# A helical minibinder against a Eurotiales phosphatidylglycerol/phosphatidylinositol transfer protein

The starting design is a 65-residue minibinder whose two helices, joined by a loop, rest against loops of a phosphatidylglycerol/phosphatidylinositol transfer protein from Eurotiales. All structures and outcomes here are computed predictions, untested by experiment.

Target sequence: MYKTILSLGLIASTTLAQSVSIGLPTAGAQLYTSTNATFQIQRPDSLTGSEEIAVVIGINKCGSGATCSSPEESMGTVLYNGPFDPQFHETYLPPYQNFTLEIPEGVAAENGIVTVAHFSLVGASTYPLVEYHNQTVTIAESD

Starting binder sequence: SMIIYMLRFFIDYLIDRIEYLMREAREKLANGYENESEEVEDIIKQIMENRKEVKELIIILKQLQ

Predicted starting complex, target first:
């Protein structure tokens, strides 16, 4: 009855309320191996509240062609695995945490992705939530 | 309860409005407005006021549940 049509709208609403986003790097940004880059993970405010468990940040290169694996299949090389404590900074941005992480050797690619897995406990029932995000980047060898 | 439903709807509206205002501020800054410009400061003030209201309404919502 109210099956697939309403579920998309409801899922989108709750996902946005509890979801993180990748503020940095921006889509298509150029990263360099063996150099530091800033990874900004944003968490918008939400009604339900959540307890942060962890965030995992990885970097991967896409296979042949432009299509990249989803983070659920592979995070690639893990750059960070630890606590997530987003704070307010600029008023015009949601709460976020910046991570300064070194881009490893061996991931240079015209088509790369930053991968994020976010773990939290949602609501009074402490429902465990895992979500995945990616951001397209270009990764060059440093000189 | 109808009151709880209406309150949740209004809080969601304010959260959506805050996200809209943040986008407007970023767009103005990207188009060369200064942070101290009257246009940007007004938007920032509205964001701060709406965030305060959301925080207060969430406290009320928790008390009703």
């Amino acid at each position: 009855m109210y099956k697939t049509i309403l579920s998309l709208g409801l899922i989108a609403s709750t996902t946005l309320a509890q979801s993180v986003s990748i503020g940095l790097p921006t889509a298509g940004a150029q990263l360099y191996t063996s150099t530091n880059a800033t990874f900004q993970i944003q968490r918008p405010d939400s009604l339900t509240g959540s307890e942060e468990i962890a965030v995992v940040i990885g970097i991967n290169k896409c296979g042949s062609g432009a299509t990249c694996s989803s983070p659920e299949e592979s995070m690639g090389t893990v750059l960070y695995n630890g606590p997530f404590d987003p704070q307010f900074h600029e008023t015009y941005l949601p709460p976020y945490q910046n991570f300064t992480l070194e881009i490893p050797e061996g991931v240079a690619a015209e088509n790369g992705i930053v991968t994020v897995a976010h773990f939290s406990l949602v609501g009074a029932s402490t429902y465990p939530l895992v979500e995945y995000h990616n951001q397209t980047v270009t990764i060059a060898e440093s000189d | 309860s109808m009151i709880i439903y209406m309150l949740r709807f209004f809080i969601d509206y304010l959260i959506d409005r805050i996200e809209y205002l943040m986008r407007e501020a970023r767009e103005k800054l990207a188009n060369g407005y200064e942070n101290e410009s009257e246009e940007v400061e007004d938007i920032i003030k509205q964001i701060m006021e709406n965030r305060k209201e959301v925080k207060e309404l969430i406290i009320i919502l928790k008390q009703l549940q």

The binder meets two patches of the target. At one, binder R8 and I11, early in helix 1, lie against target L47. The other spans target F88 to P94. There, from helix 1, binder M22 covers target Y92, L93 and P94, while binder R26 and L29 lean on Y92, with R26 also hydrogen bonding to its backbone. From helix 2, binder I44 touches target T91 and Y92, and binder I47 touches T91. Binder R51 rests on target F88 and hydrogen bonds to the backbone of T91 and L93.

Each trial makes one or more substitutions in the incumbent, the best design so far, and is compared with it. Substitutions always refer to the binder.

## The flanks at target L47 and Y92

In trial 1, L29V+L61V, predicted affinity falls sharply. In the incumbent, binder L29 lies against target Y92, and binder L61 in helix 2 only grazes target L47. Valine is shorter than leucine and less suited to a helix, either of which could matter. The variant cannot be placed reliably on the target, so its contacts are unknown.

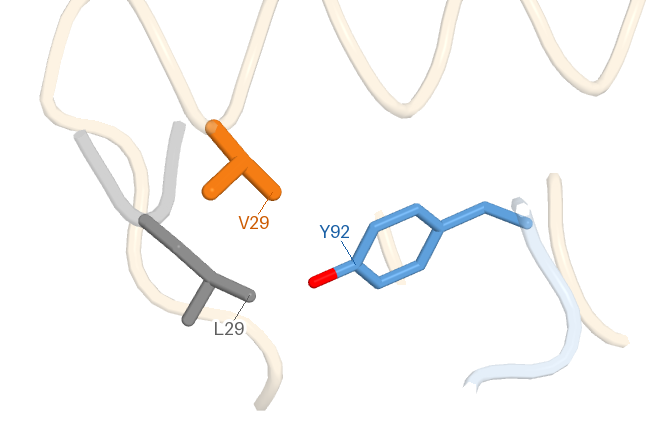
Binder L29V beside target Y92, with the old side chain gray, the new one orange and the target blue, as in all close-ups. These views use one predicted model apiece and draw its polar contacts as dashes; the discussion ignores those that don't recur across predictions.

Trial 2, I15W+N35W, is predicted to be strongly deleterious. Both original residues make glancing contacts: I15 in binder helix 1 with target D45, S46 and L47, and N35 in the binder loop with target Y92. No dependable binding mode emerges with the tryptophans, suggesting that at least one site cannot accommodate so large a ring.

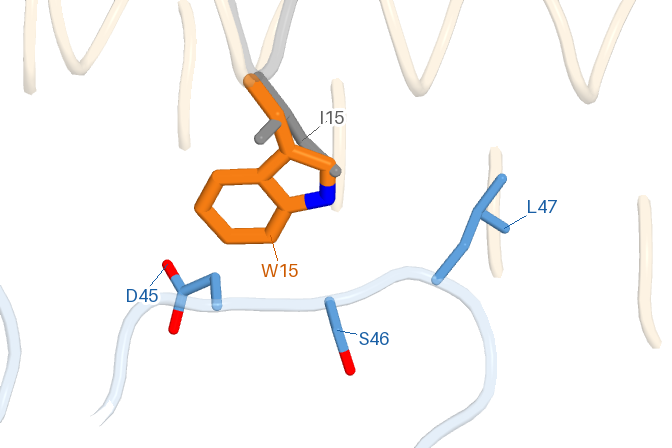
Binder I15W near target D45, S46 and L47, with the variant laid onto the earlier pose.

## The helices against target F88 to P94

Trial 3, R8V+R51L, is expected to reduce affinity greatly. It shortens the binder side chain that lies on target L47 and removes the arginine that bonds to the backbone of target T91 and L93. A leucine side chain cannot donate hydrogen bonds. That is a plausible cause, but the variant's placement is uncertain and both substitutions may contribute.

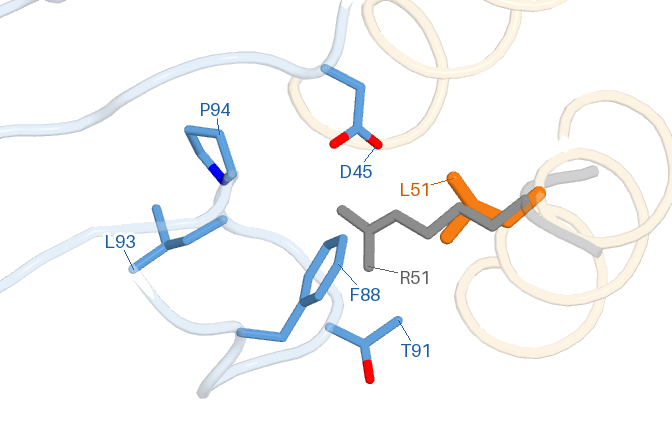
Binder R51L overlaid on the earlier pose, among target D45, F88, T91, L93 and P94.

With M22R+R51M in trial 4, predicted affinity falls steeply. The exchange puts a charge where binder M22 covers target Y92, L93 and P94, and a nonpolar chain where binder R51 bonds to the target backbone. No convincing complex results, so the two kinds of side chain do not appear interchangeable.

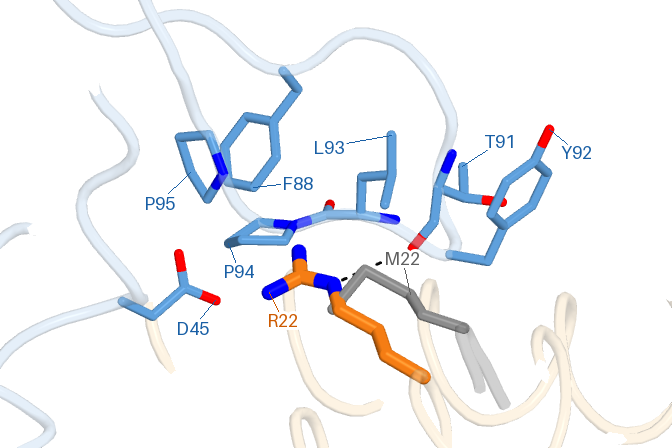
Binder M22R with nearby target residues, including T91, Y92, L93 and P94.

Trial 5, R8Y+R51P, is predicted to be very harmful. An aromatic ring replaces the arginine beside target L47, and proline removes the side chain that reaches target F88, T91 and L93. Lacking a backbone NH, proline may also distort helix 2, though there is no reliable pose in which to check this.

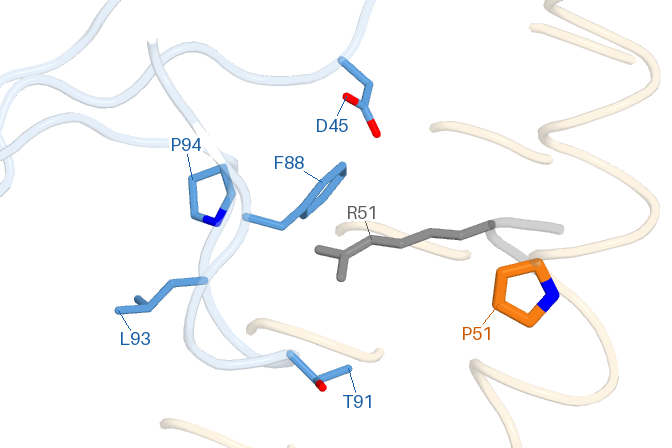
Binder R51P on the earlier pose, with target D45, F88, T91, L93 and P94.

Trial 6 makes R51L alone, and predicted affinity falls sharply. The binder no longer has a well-defined position on the target, so this substitution is enough for a large loss without the R8V of trial 3. Leucine could in principle still contact target F88. The likelier deficit is arginine's reach and its guanidinium group, which suits the backbone carbonyls of a loop.

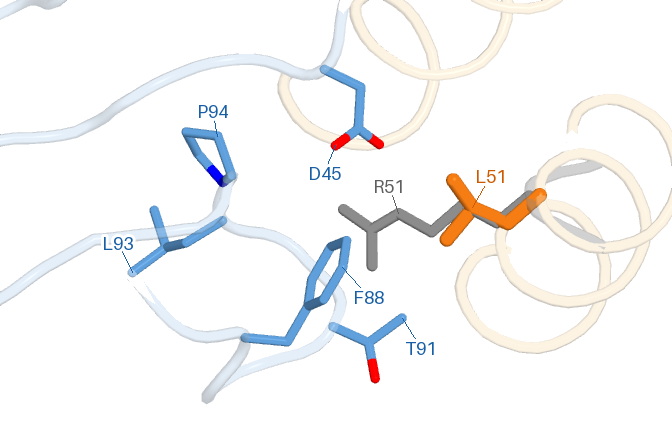
Binder R51L superposed on the earlier pose, near target F88, T91 and L93.

Trial 7, R8E+L29Q, is expected to reduce affinity. Glutamate reverses the binder's charge beside target L47, and glutamine puts an amide where leucine meets target Y92. Poorer nonpolar packing at either site is a reasonable inference, but the new contacts cannot be assigned.

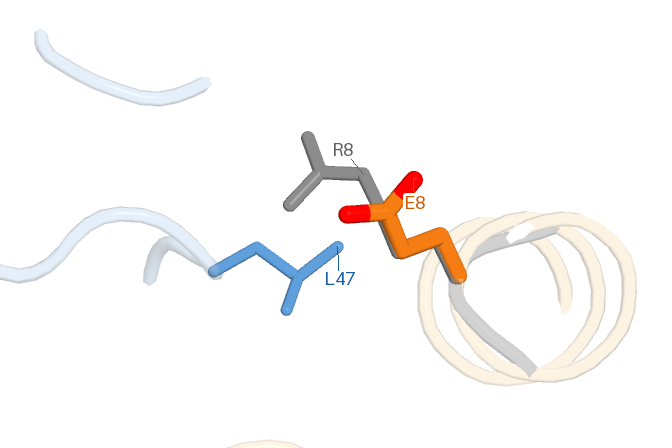
Binder R8E beside target L47, with the variant laid onto the earlier pose.

In trial 8, I44M+R51M is predicted to be deleterious. A flexible methionine replaces the branched isoleucine against target T91 and Y92, and another replaces the arginine that bonds to the target backbone. The loss is smaller than with R51L, and without a trustworthy pose the contacts cannot say why.

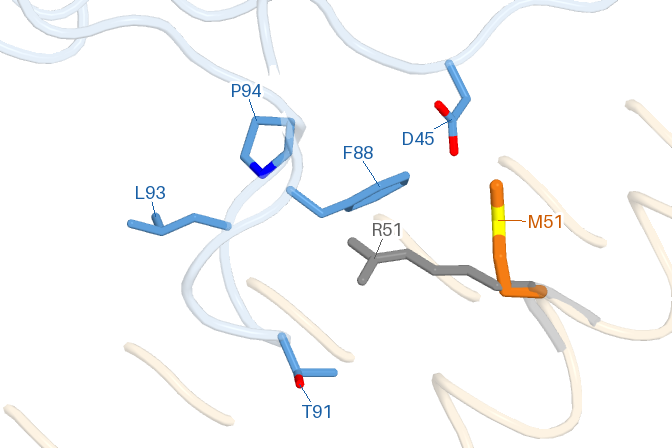
Binder R51M overlaid on the earlier pose, with target D45, F88, T91, L93 and P94.

Trial 9, M22I+I47A, is expected to reduce affinity substantially. Isoleucine has less reach than methionine toward target Y92, L93 and P94, while alanine removes most of the side chain that meets target T91. The complex is poorly defined, perhaps because packing thins on both helices at once. The starting design is still the incumbent.

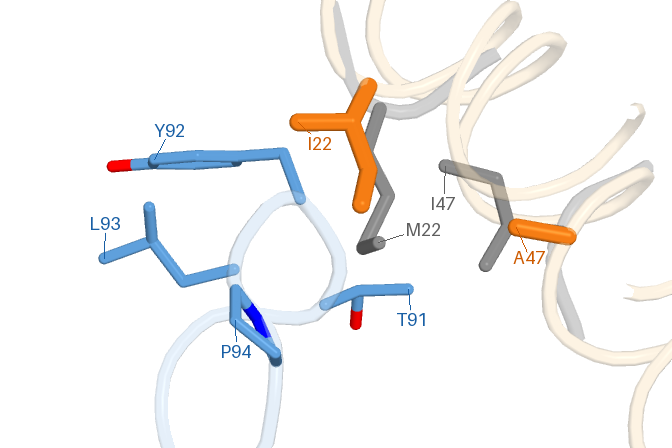
Binder M22I+I47A on the earlier pose, with target T91, Y92, L93 and P94.

## The binder loop and helix 2

With E34T+N35E in trial 10, predicted affinity rises. Both positions lie in the binder loop, and position 34 has no persistent target contact before or after. Binder N35 only brushes target Y92, whereas E35 hydrogen bonds to it. Glutamate is longer than asparagine and a good acceptor for a tyrosine hydroxyl, which may explain the gain, although T34 could contribute by shaping the loop. Both substitutions are carried forward.

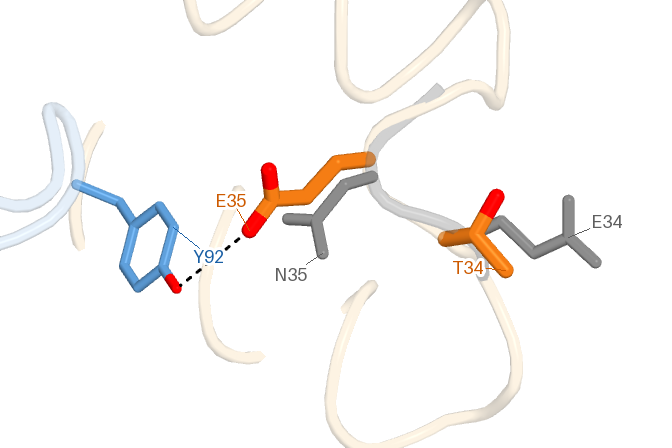
Binder E34T+N35E with target Y92, the old binder laid onto the new pose.

Trial 11, M48L+I58K, is predicted to be beneficial. In helix 2, binder L48 settles against target T91, which methionine scarcely reaches. Binder I58 touches target L47 in the incumbent; K58 keeps that contact and adds a salt bridge to target D45 and a hydrogen bond to the backbone of target S46. Lysine suits such a mixed patch, offering a hydrocarbon stem to the leucine and a charged tip to the polar groups. The binder also shifts, and the gain cannot be assigned to either substitution alone. Both enter the incumbent.

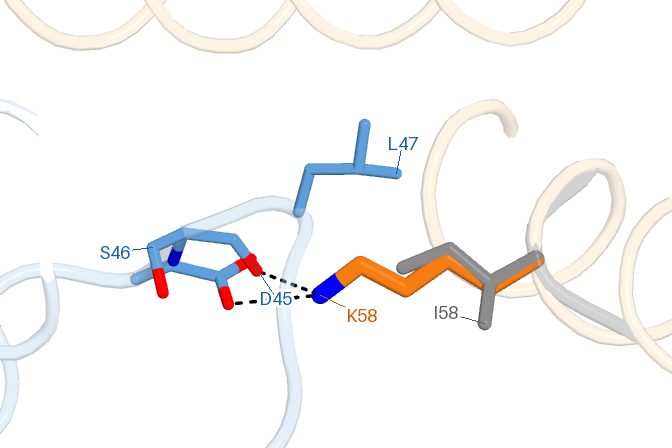
Binder I58K with target D45, S46 and L47, the old binder laid onto the new pose.

## Side chains around target T91 and L47

Trial 12, M22R+L48E, is predicted to be harmful. Binder R22 keeps methionine's contacts with target Y92, L93 and P94 and gains hydrogen bonds to the backbone of T91 and L93. However, the binder moves, its R51 loses the bonds to those same residues, and its K58 loses the salt bridge to target D45. Binder E48 also makes only marginal contact with T91. The new arginine seems to compete with the existing one, so a local gain in bonds may be paid for elsewhere.

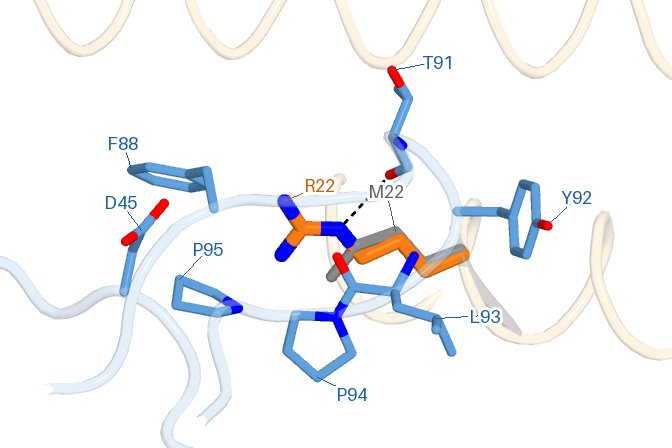
Binder M22R near target T91, Y92, L93 and P94, with the old binder superposed on the new pose.

In trial 13, I11V is predicted to be neutral. Valine in helix 1 rests on target L47 as isoleucine does, with a shift in the pose. Both are branched and nonpolar, and isoleucine's extra carbon apparently adds little here. The incumbent keeps I11.

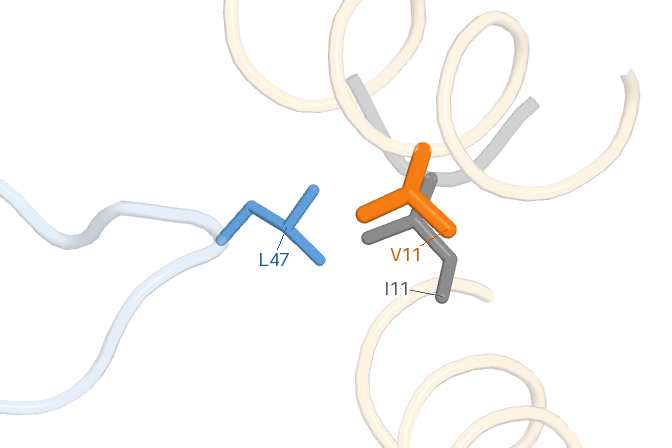
Binder I11V beside target L47.

Trial 14 introduces I47Y, and predicted affinity falls steeply. Binder I47 sits against target T91 in the incumbent, whereas the tyrosine variant has no reliable placement. The space between helix 2 and the target loop probably fits a compact aliphatic group better than a long, rigid aromatic one.

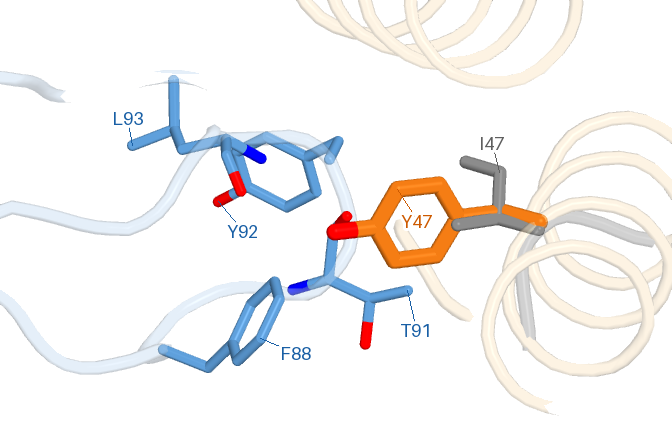
Binder I47Y overlaid on the earlier pose, with target F88, T91, Y92 and L93.

Trial 15, M22H, is predicted to be highly deleterious. Histidine still touches target Y92, L93 and P94 and adds a hydrogen bond to the backbone of T91. As the pose changes, binder E19 gains contact with target P44 and binder I44 loses contact with target Y92. These changes do not readily explain so large a loss. One possibility is that burying a polar ring in place of flexible, nonpolar methionine costs more than the new bond returns.

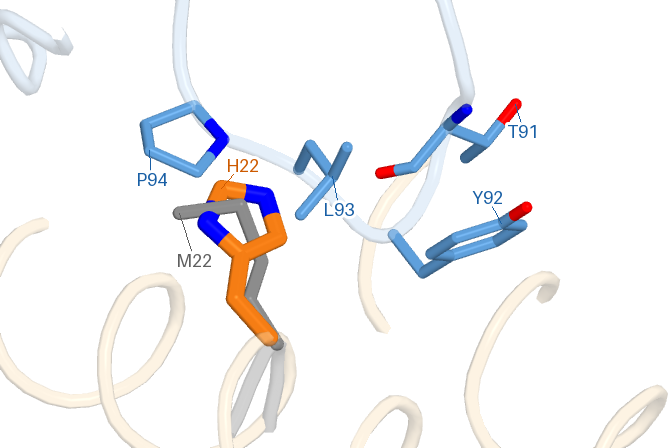
Binder M22H with target T91, Y92, L93 and P94, the old binder laid onto the new pose.

In trial 16, R51M alone is expected to reduce affinity severely. Methionine retains much of arginine's length for contact with target F88, but cannot donate its hydrogen bonds to the backbone of T91 and L93. No credible pose is found. Together with R51L, this suggests that binder position 51 needs the polar head as well as the stem.

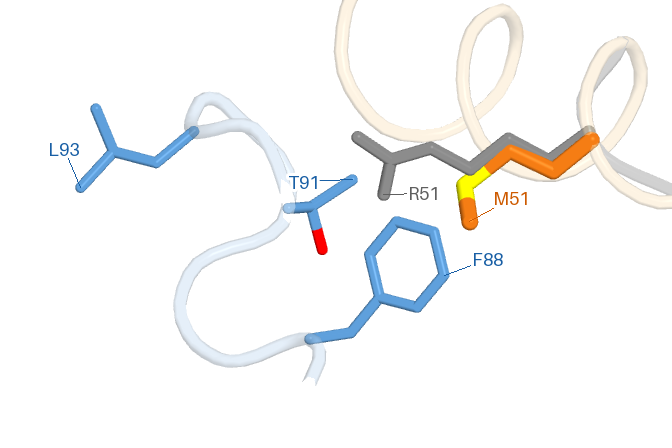
Binder R51M on the earlier pose, with target F88, T91 and L93.

Trial 17, L48S, is predicted to be very harmful. Binder L48 lies against target T91, and with serine the binder's position becomes uncertain. Serine is much shorter than the methionine, leucine and glutamate seen here, and a poorer helix former, so lost packing or a less stable helix 2 could be responsible.

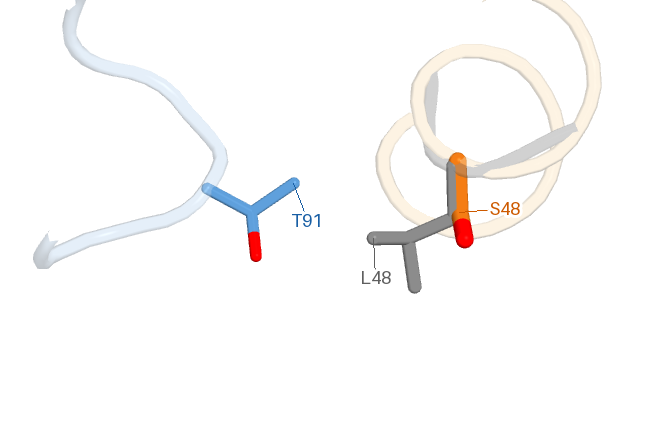
Binder L48S beside target T91, with the variant laid onto the earlier pose.

Trial 18, D12Q, is expected to enhance affinity. Binder D12, in helix 1, lies against target L47 in the incumbent. After a shift in the pose, Q12 makes only light contact with target T15 and L47, so the contacts do not account for the gain. Removing a negative charge from beside a nonpolar side chain may help. The substitution is kept.

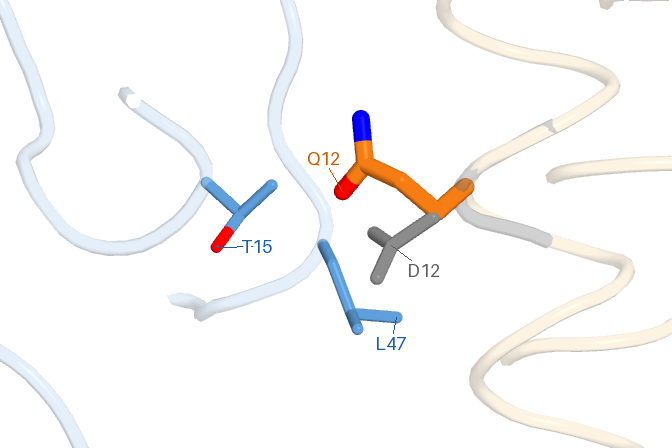
Binder D12Q with target T15 and L47.

## The whole interface

The best design is the trial 18 variant, which carries D12Q+E34T+N35E+M48L+I58K. Its predicted affinity is far above that of the starting design, and its interface is modelled with confidence.

Final binder sequence: SMIIYMLRFFIQYLIDRIEYLMREAREKLANGYTEESEEVEDIIKQILENRKEVKELKIILKQLQ

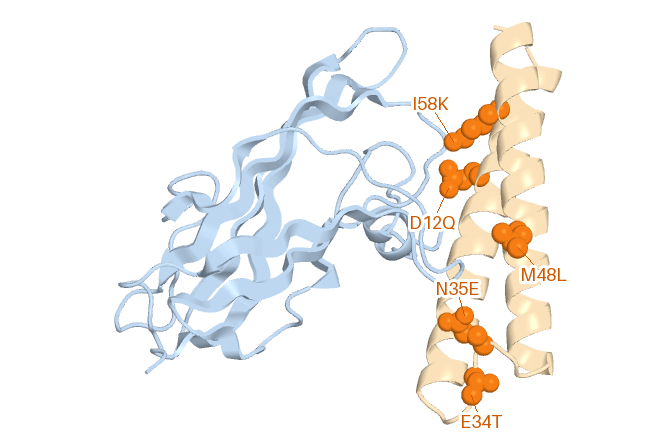
The whole final complex, with the target pale blue, the binder pale orange and the side chains that differ from the start as orange spheres.

At the target loop from F88 to P94, the predictions favor hydrogen bonds to the backbone surrounded by close nonpolar packing. Arginine at binder position 51 is the clearest preference, since every variant that replaces it has lower predicted affinity. Around it, the favored binder side chains are methionine at 22, isoleucine at 47 and leucine at 48. Binder R26, L29 and I44 surround target Y92, and E35 offers it a hydrogen bond, although none of these positions is varied alone.

At target D45 to L47, the predictions favor nonpolar contact with L47 alongside polar partners for its neighbors. Binder R8, I11 and I15 supply the packing, with valine about as good at 11, and neutral glutamine is preferred to aspartate at 12. Lysine at binder position 58, introduced together with L48, matches the acid, backbone and leucine of this patch.

The predictions disfavor a nonpolar replacement at binder position 51, a polar ring at 22, a bulky aromatic at 47 and a small polar residue at 48. They also argue against adding a hydrogen bond at the expense of contacts the binder already makes.